# Fitting a minibinder to a YkgJ family protein

How can a small protein cover a greasy surface that has charges along its rim? That is the problem posed by this site on a YkgJ family cysteine cluster protein from Candidatus Thermoplasmatota. It combines a strand edge, which offers backbone hydrogen bonds, with helices that carry leucine and phenylalanine beside arginine and glutamate.

Target sequence: MLKFECLFCEKCCYFEDEEEMPVVFEDEVRRLRALRDDLEFVPFGDGRYRWIIRGYCPFFDREKRRCKIHEHKPTSCRIYPLILMGDGNLAISEECEWVKEHPEVKEMEFRELLLVFEDEFRALFRRLLGFVNK

Starting binder, 68 residues: MKVLSKEYISEQARELAEERKEKNGSKYKIFKKILKKIYEKMSEEQANNFYWIMLAIISFFDYEDLEE

Co-folded model of the target and the binder:
């Protein structure tokens, strides 16, 4: 059974297009600012912010090809290559190397994708629960 | 980029919820409480956008707990 497995490429941590930059919740902004004071966030609506990153994420270790703050990753990073769009559509990033190696994912129905990205969908749900219970 | 529309997701979520209706009864009671809070904390438009994907997830996965 096919299941998503990160190949530790840098694609989730390198940003050029604003649409691909992370959208984070207010508590995630506070958590990230506790780690660095030079971060830029702009309002995105409904308690969310666009995290402005041009080039490599400041928390990406380019030598190890790993996130330095794995335990503190915002939800958008935890669910990558899933992207929850502002209009309610769900996207799968084709920049992800795992997705490129498994092009059949682009033809799958939603039920199959729930299994392929089970961990990511579970993380999204837990985050949304946390948002409303905070 | 592969895009699943909100409309497609809503169709899938409804189908999953109907298939699992008897099995998931208690989870759906909990989900209704969560929905009430969601609609209190965000605009109706954004709450509607999250509703379908949350319904699909809670319907599909066999959780010992989502209410954690």
């Amino acid at each position: 059974m096919l299941k998503f497995e990160c190949l530790f490429c840098e694609k989730c941590c390198y940003f050029e297009d604003e649409e691909e930059m992370p959208v984070v919740f207010e508590d995630e902004v506070r958590r990230l600012r506790a780690l660095r004071d030079d971060l830029e966030f702009v309002p995105f609506g409904d308690g969310r912010y666009r995290w402005i990153i041009r080039g490599y994420c400041p928390f990406f270790d380019r030598e190890k090809r790993r996130c330095k703050i794995h335990e503190h990753k915002p939800t958008s990073c935890r669910i990558y290559p899933l992207i929850l769009m502002g209009d309610g559509n769900l996207a799968i990033s084709e920049e992800c190397e795992w997705v490129k190696e498994h092009p059949e994912v682009k033809e799958m129905e939603f039920r199959e994708l729930l299994l392929v990205f089970e961990d990511e969908f579970r993380a999204l749900f837990r985050r949304l629960l946390g948002f409303v219970n905070k | 980029m592969k895009v699943l529309s909100k409309e497609y997701i809503s169709e899938q979520a409804r189908e999953l919820a109907e298939e699992r209706k008897e099995k998931n009864g208690s989870k759906y009671k909990i989900f209704k409480k969560i929905l009430k809070k969601i609609y209190e904390k965000m605009s109706e438009e954004q709450a509607n956008n999250f509703y379908w994907i949350m319904l699909a997830i809670i319907s599909f996965f066999d959780y010992e707990d989502l209410e954690e």

All structures and binding outcomes here are computer predictions, not measurements. Each mutant is built on the best design so far, called the incumbent, and compared with it.

## 1. N49H

Binder N49, in the third helix, hydrogen-bonds to the backbone of target G86 and rests on D87 and G88. Which way does binding move with N49H?

Prediction: Nowhere much. Histidine, also a polar hydrogen bonder, makes the same contacts, although binder Q46 loses its own bond to G86. The starting design remains the incumbent.

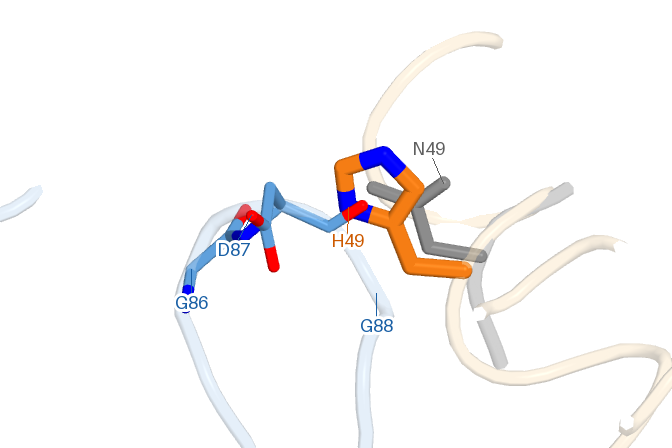
N49H beside target G86, D87 and G88, with the old side chain gray, the new one orange and target residues blue. Only one of the repeated predictions is pictured each time, with dashes for its possible hydrogen bonds; the discussion ignores those that don't recur across predictions.

## 2. L16H/K41R

Binder L16, in the first helix, lies against target R111, while K41, in the second, lies on F131 and V132. How do L16H and K41R together affect binding?

Prediction: Very negatively, most likely. H16 hardly reaches R111, binder E15 loses its salt bridge to that arginine, and R41 trades F131 for K134. Weaker packing at either place could be responsible, and neither edit is kept.

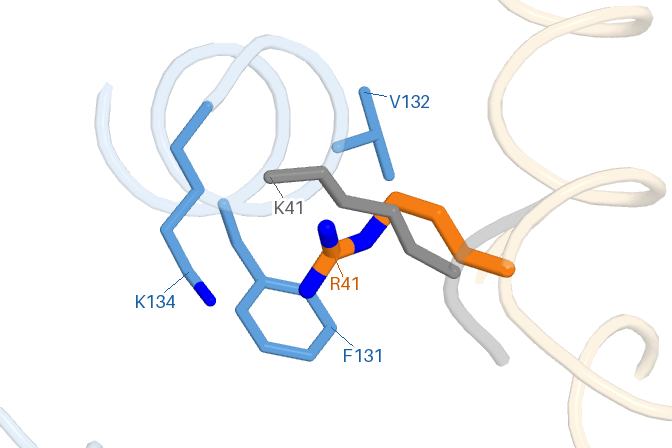
K41R with target F131, V132 and K134.

## 3. E15D

Binder E15, in the first helix, forms a salt bridge with target R111. Where does E15D land relative to the incumbent?

Prediction: On par, so it is not adopted. The shorter aspartate loses the bridge, but binder R20 also ceases to sit near the like-charged R111. These changes may cancel, or the bridge may simply matter little.

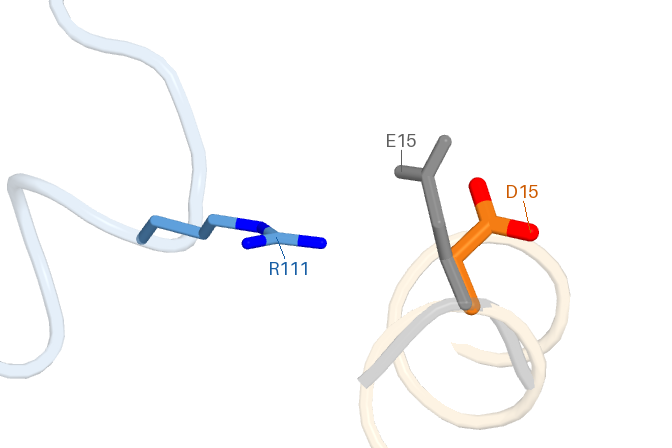
E15D with target R111.

## 4. S5H/F60L

Binder S5, just past the strand, only grazes target N89, and F60, in the third helix, covers L114 and L115. In which direction does S5H/F60L move binding?

Prediction: Sharply downward, and both edits are dropped. H5 hydrogen-bonds to the backbone of target V105 and K106, while binder M1 loses its backbone bond to E94. L60 touches R111 and L114 but leaves L115. A disturbed N-terminus, reduced hydrophobic cover or both could explain the fall.

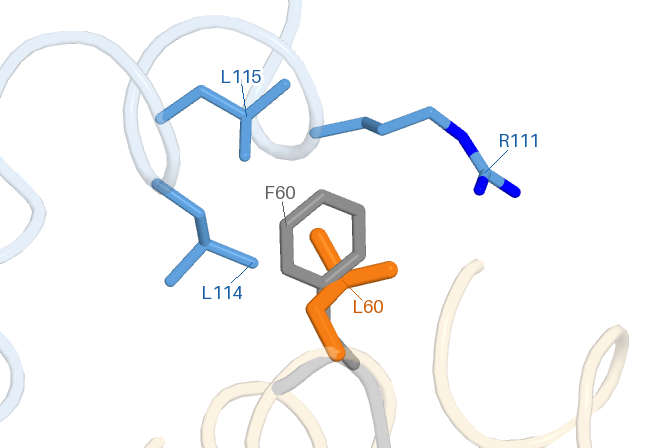
F60L with target R111, L114 and L115.

## 5. F61Y

Binder F61, just after the third helix, nestles among target L114, E118, F121 and R122. What impact does F61Y have on binding?

Prediction: Negligible, most likely. Tyrosine keeps those neighbors and adds a hydrogen bond to the L114 backbone, while binder contacts with target D46 and R48 thin out. The site seems to accept either ring, and F61 stays.

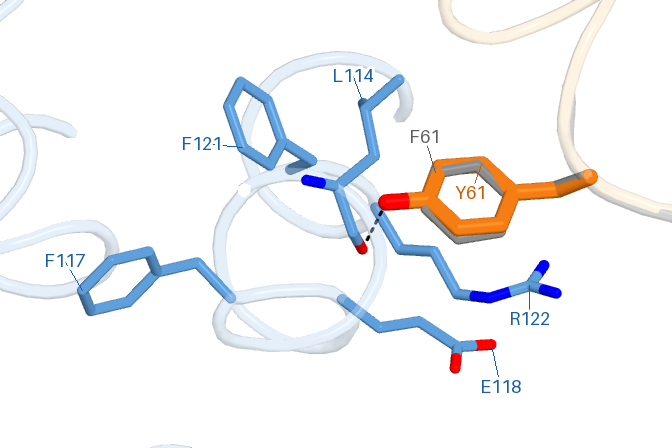
F61Y with target L114, E118, F121 and R122.

## 6. K6F

Binder K6, early in the first helix, touches target G88 and bonds to N89 through its backbone. Where does K6F stand against the incumbent?

Prediction: Level with it, so it is set aside. Phenylalanine keeps both contacts and finds no new partner. A backbone bond needs no particular side chain, which may explain the tolerance.

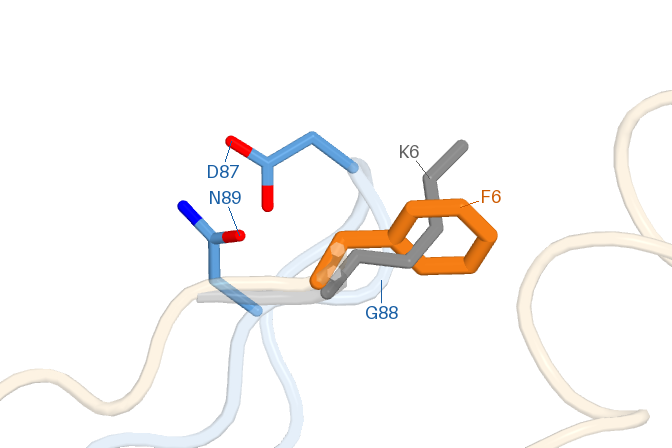
K6F with target D87, G88 and N89.

## 7. K2R/K6A

Binder K2, in the strand, pairs backbones with target I92, packs against I92 and K106, and hydrogen-bonds to the K106 backbone. K6 touches G88 and N89. Which way does binding go with K2R/K6A?

Prediction: Upward, making this mutant the incumbent. R2 keeps the pairing and bonds to the backbone of target V105, K106 and M108, as suits a guanidinium group with several donors. A6 leaves G88 but keeps the N89 bond. Binder M1 and V3 gain target M85, and the E15 salt bridge disappears. The arginine network is a plausible cause, but neither edit is tested alone.

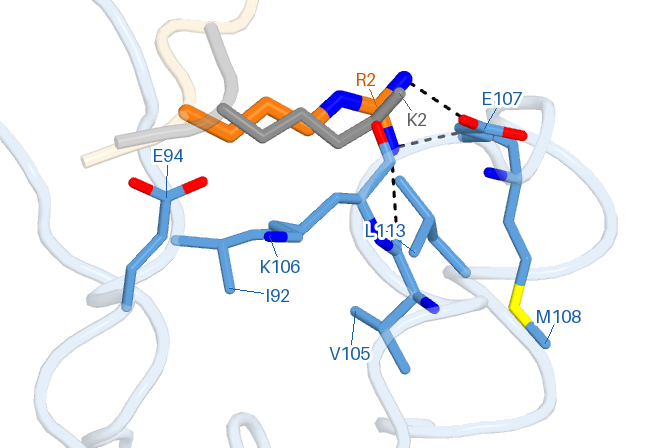
K2R with target I92, V105, K106 and M108.

## 8. E19N

Binder E19, in the first helix, makes a salt bridge with target R111. How does E19N bear on binding?

Prediction: Negatively, most likely, so E19 stays. The shorter, neutral asparagine scarcely meets R111. With the E15 bridge already gone, the edit probably removes the arginine's remaining charge partner on the binder.

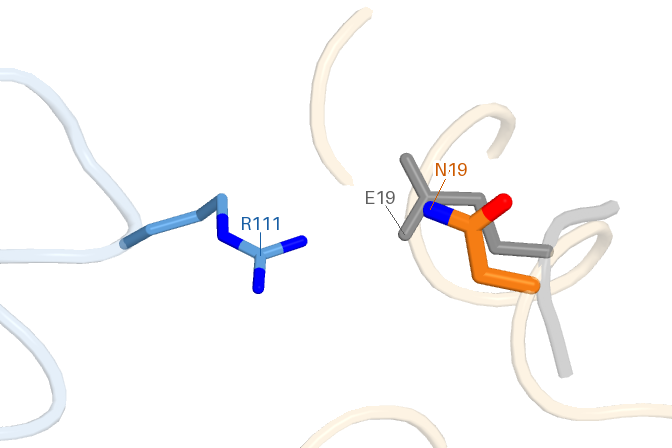
E19N with target R111.

## 9. I57R

Binder I57, in the third helix, sits on target F121 and F125. Where does I57R land relative to the incumbent?

Prediction: Far below it, and the edit is discarded. Arginine still touches F125 but loses F121 and comes close to target R122. Placing a charge on an aromatic patch, next to another positive charge, is likely to be costly twice over.

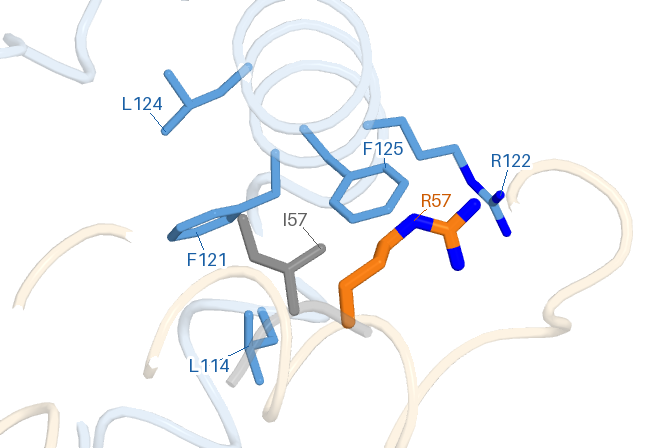
I57R with target F121, R122 and F125.

## 10. E19W

Binder E19 still pairs with target R111. In which direction does binding move with E19W?

Prediction: Downward, leaving the incumbent in place. Tryptophan can stack on arginine, but here it makes almost no contact, and new packing elsewhere does not compensate. Since a small polar residue and a large aromatic one both fall short, the missing negative charge is the likely common cause.

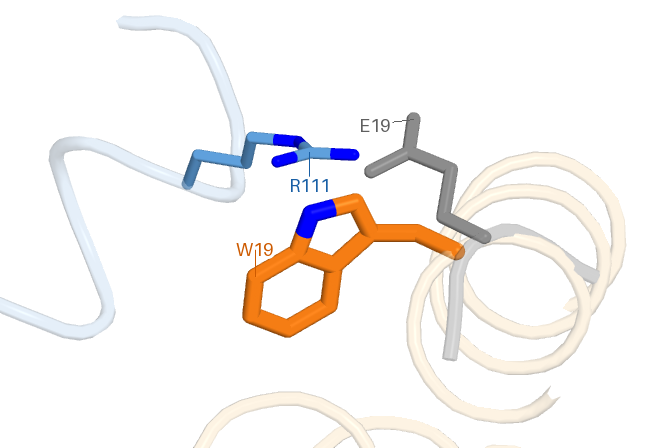
Binder edit E19W with target R111.

## 11. S5M/L66F

Binder S5 brushes target N89, and L66, in the C-terminal tail, rests on R122 and F125. How would you describe the impact of S5M/L66F on binding?

Prediction: Negative, most likely, so neither edit carries forward. M5 remains barely in contact, while F66 keeps both neighbors and adds target R126. The contacts do not explain the decline or show which edit causes it.

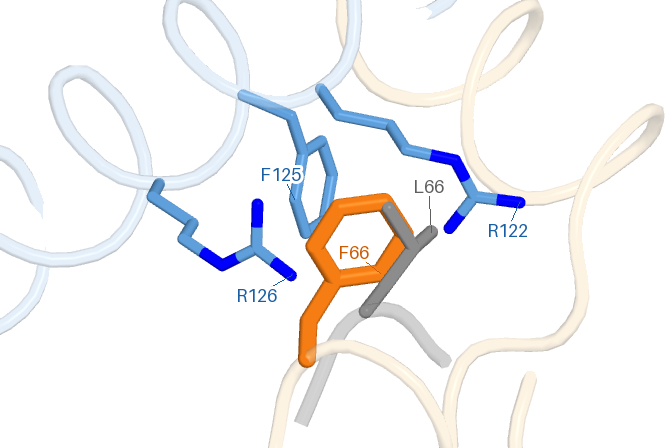
L66F with target R122, F125 and R126.

## 12. M1F

Binder M1 tucks against the target's E19, E20, M85 and A91, and its backbone hydrogen-bonds to E94. Where does M1F fall relative to the incumbent?

Prediction: Far below it, so M1 stays. Phenylalanine retains the packing and adds target I83, but the E94 bond is lost. The rigid ring may displace the chain end where flexible methionine fits.

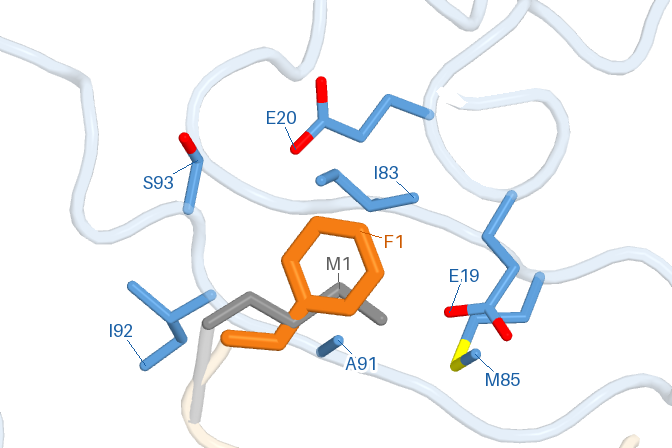
M1F with the target's E19, E20, I83, M85 and A91.

## 13. L16Y

Binder L16 leans on target R111. Which way does L16Y shift binding?

Prediction: Downward, and L16 is retained. Tyrosine touches target F110, R111 and L114 and hydrogen-bonds to the R111 backbone. These richer contacts do not account for the loss, though fitting a bulky polar ring here might carry a cost.

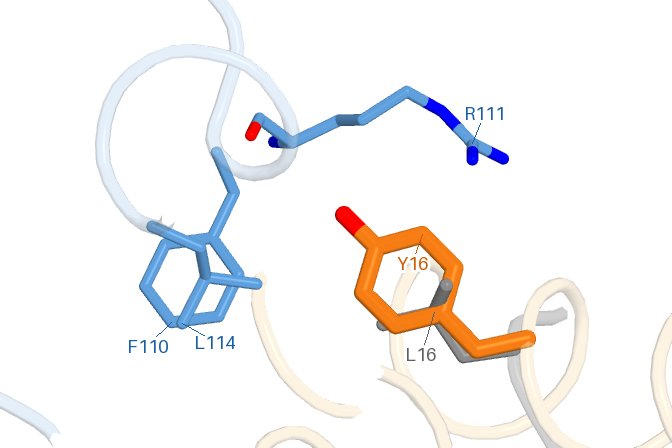
L16Y with target F110, R111 and L114.

## 14. L4F

Binder L4, in the strand, pairs backbones with target L90 and packs against L90, F110 and L113. What is the effect of L4F on binding?

Prediction: Positive, most likely, and this mutant becomes the incumbent. F4 preserves the pairing and the L90 and L113 contacts while exchanging F110 for I92. Binder V3 also gains target A91. The larger ring probably fills the hydrophobic space between the target's strand and helix more fully.

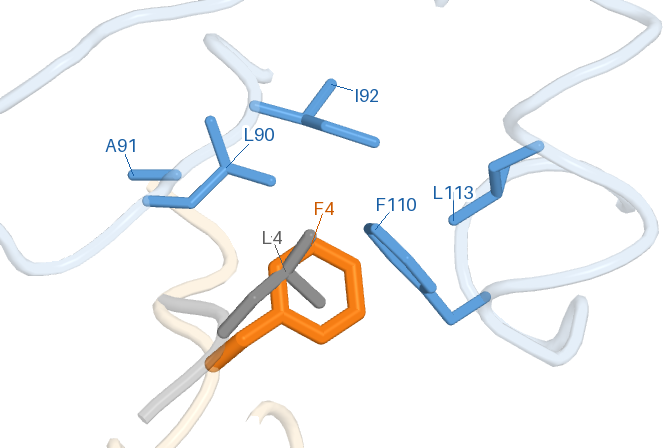
L4F with target L90, I92, F110 and L113.

## 15. V3L/I57T

Binder V3, in the strand, contacts target M85 and A91, while I57 covers F121 and F125. Where does V3L/I57T land against the incumbent?

Prediction: Below it, and both edits are dropped. L3 only skims its neighbors, and the smaller, more polar T57 loses F121, as arginine does at that position. Both changes appear to loosen hydrophobic packing, but their shares cannot be separated.

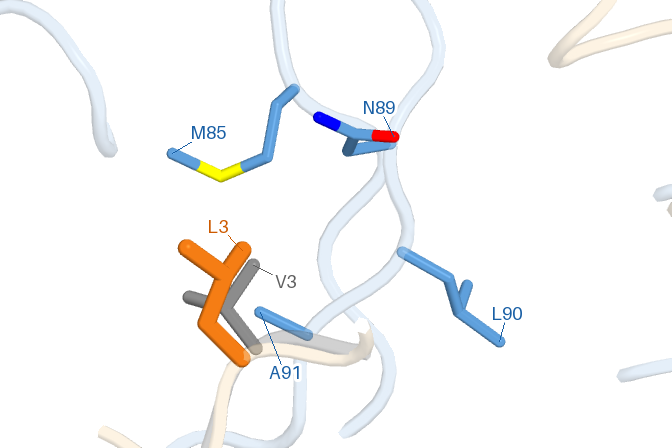
V3L with target M85, N89, L90 and A91.

## 16. Q46T

Binder Q46, in the third helix, now touches only target D87. In which direction does binding move with Q46T?

Prediction: It stays about flat, so Q46 is kept. Threonine makes the same contact, suggesting that glutamine's extra length contributes little here.

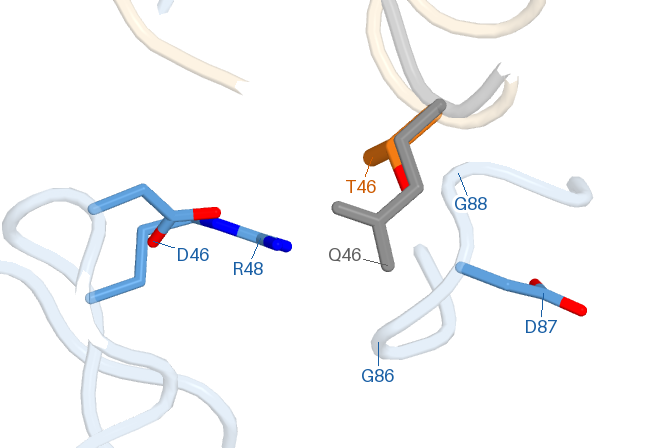
Q46T with target D46, R48, G86 and D87.

## What does this target want from a binder?

The best design carries K2R/L4F/K6A. Its modelled interface is confident, and it is predicted to bind far better than the starting design.

Final sequence: MRVFSAEYISEQARELAEERKEKNGSKYKIFKKILKKIYEKMSEEQANNFYWIMLAIISFFDYEDLEE

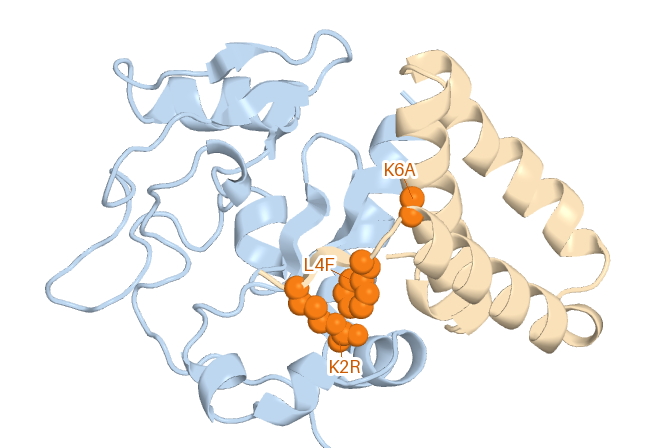
The final complex, with the target pale blue, the binder pale orange and the side chains that differ from the start shown as orange spheres.

The predictions favor a short binder strand paired with target L90 and I92. They prefer flexible methionine to phenylalanine at binder position 1, but phenylalanine to leucine at position 4. Arginine at position 2, bonded to the target backbone, is favored in combination with alanine at 6.

Along the target's helices, they favor glutamate at binder position 19 facing R111, and hydrophobic isoleucine at 57 over F121 and F125. Either phenylalanine or tyrosine serves at 61. Binder F50, M54 and F60 extend the hydrophobic cover, and Y8, I9 and Q12 surround target F110, though none of these six is tested alone. Binder positions 6, 15, 46 and 49 tolerate the replacements tried.

The predictions argue against a positive charge at binder position 57, removing the acid at 19, and the rings tried at 1 and 16. Extra contacts alone do not reliably improve predicted binding at this site.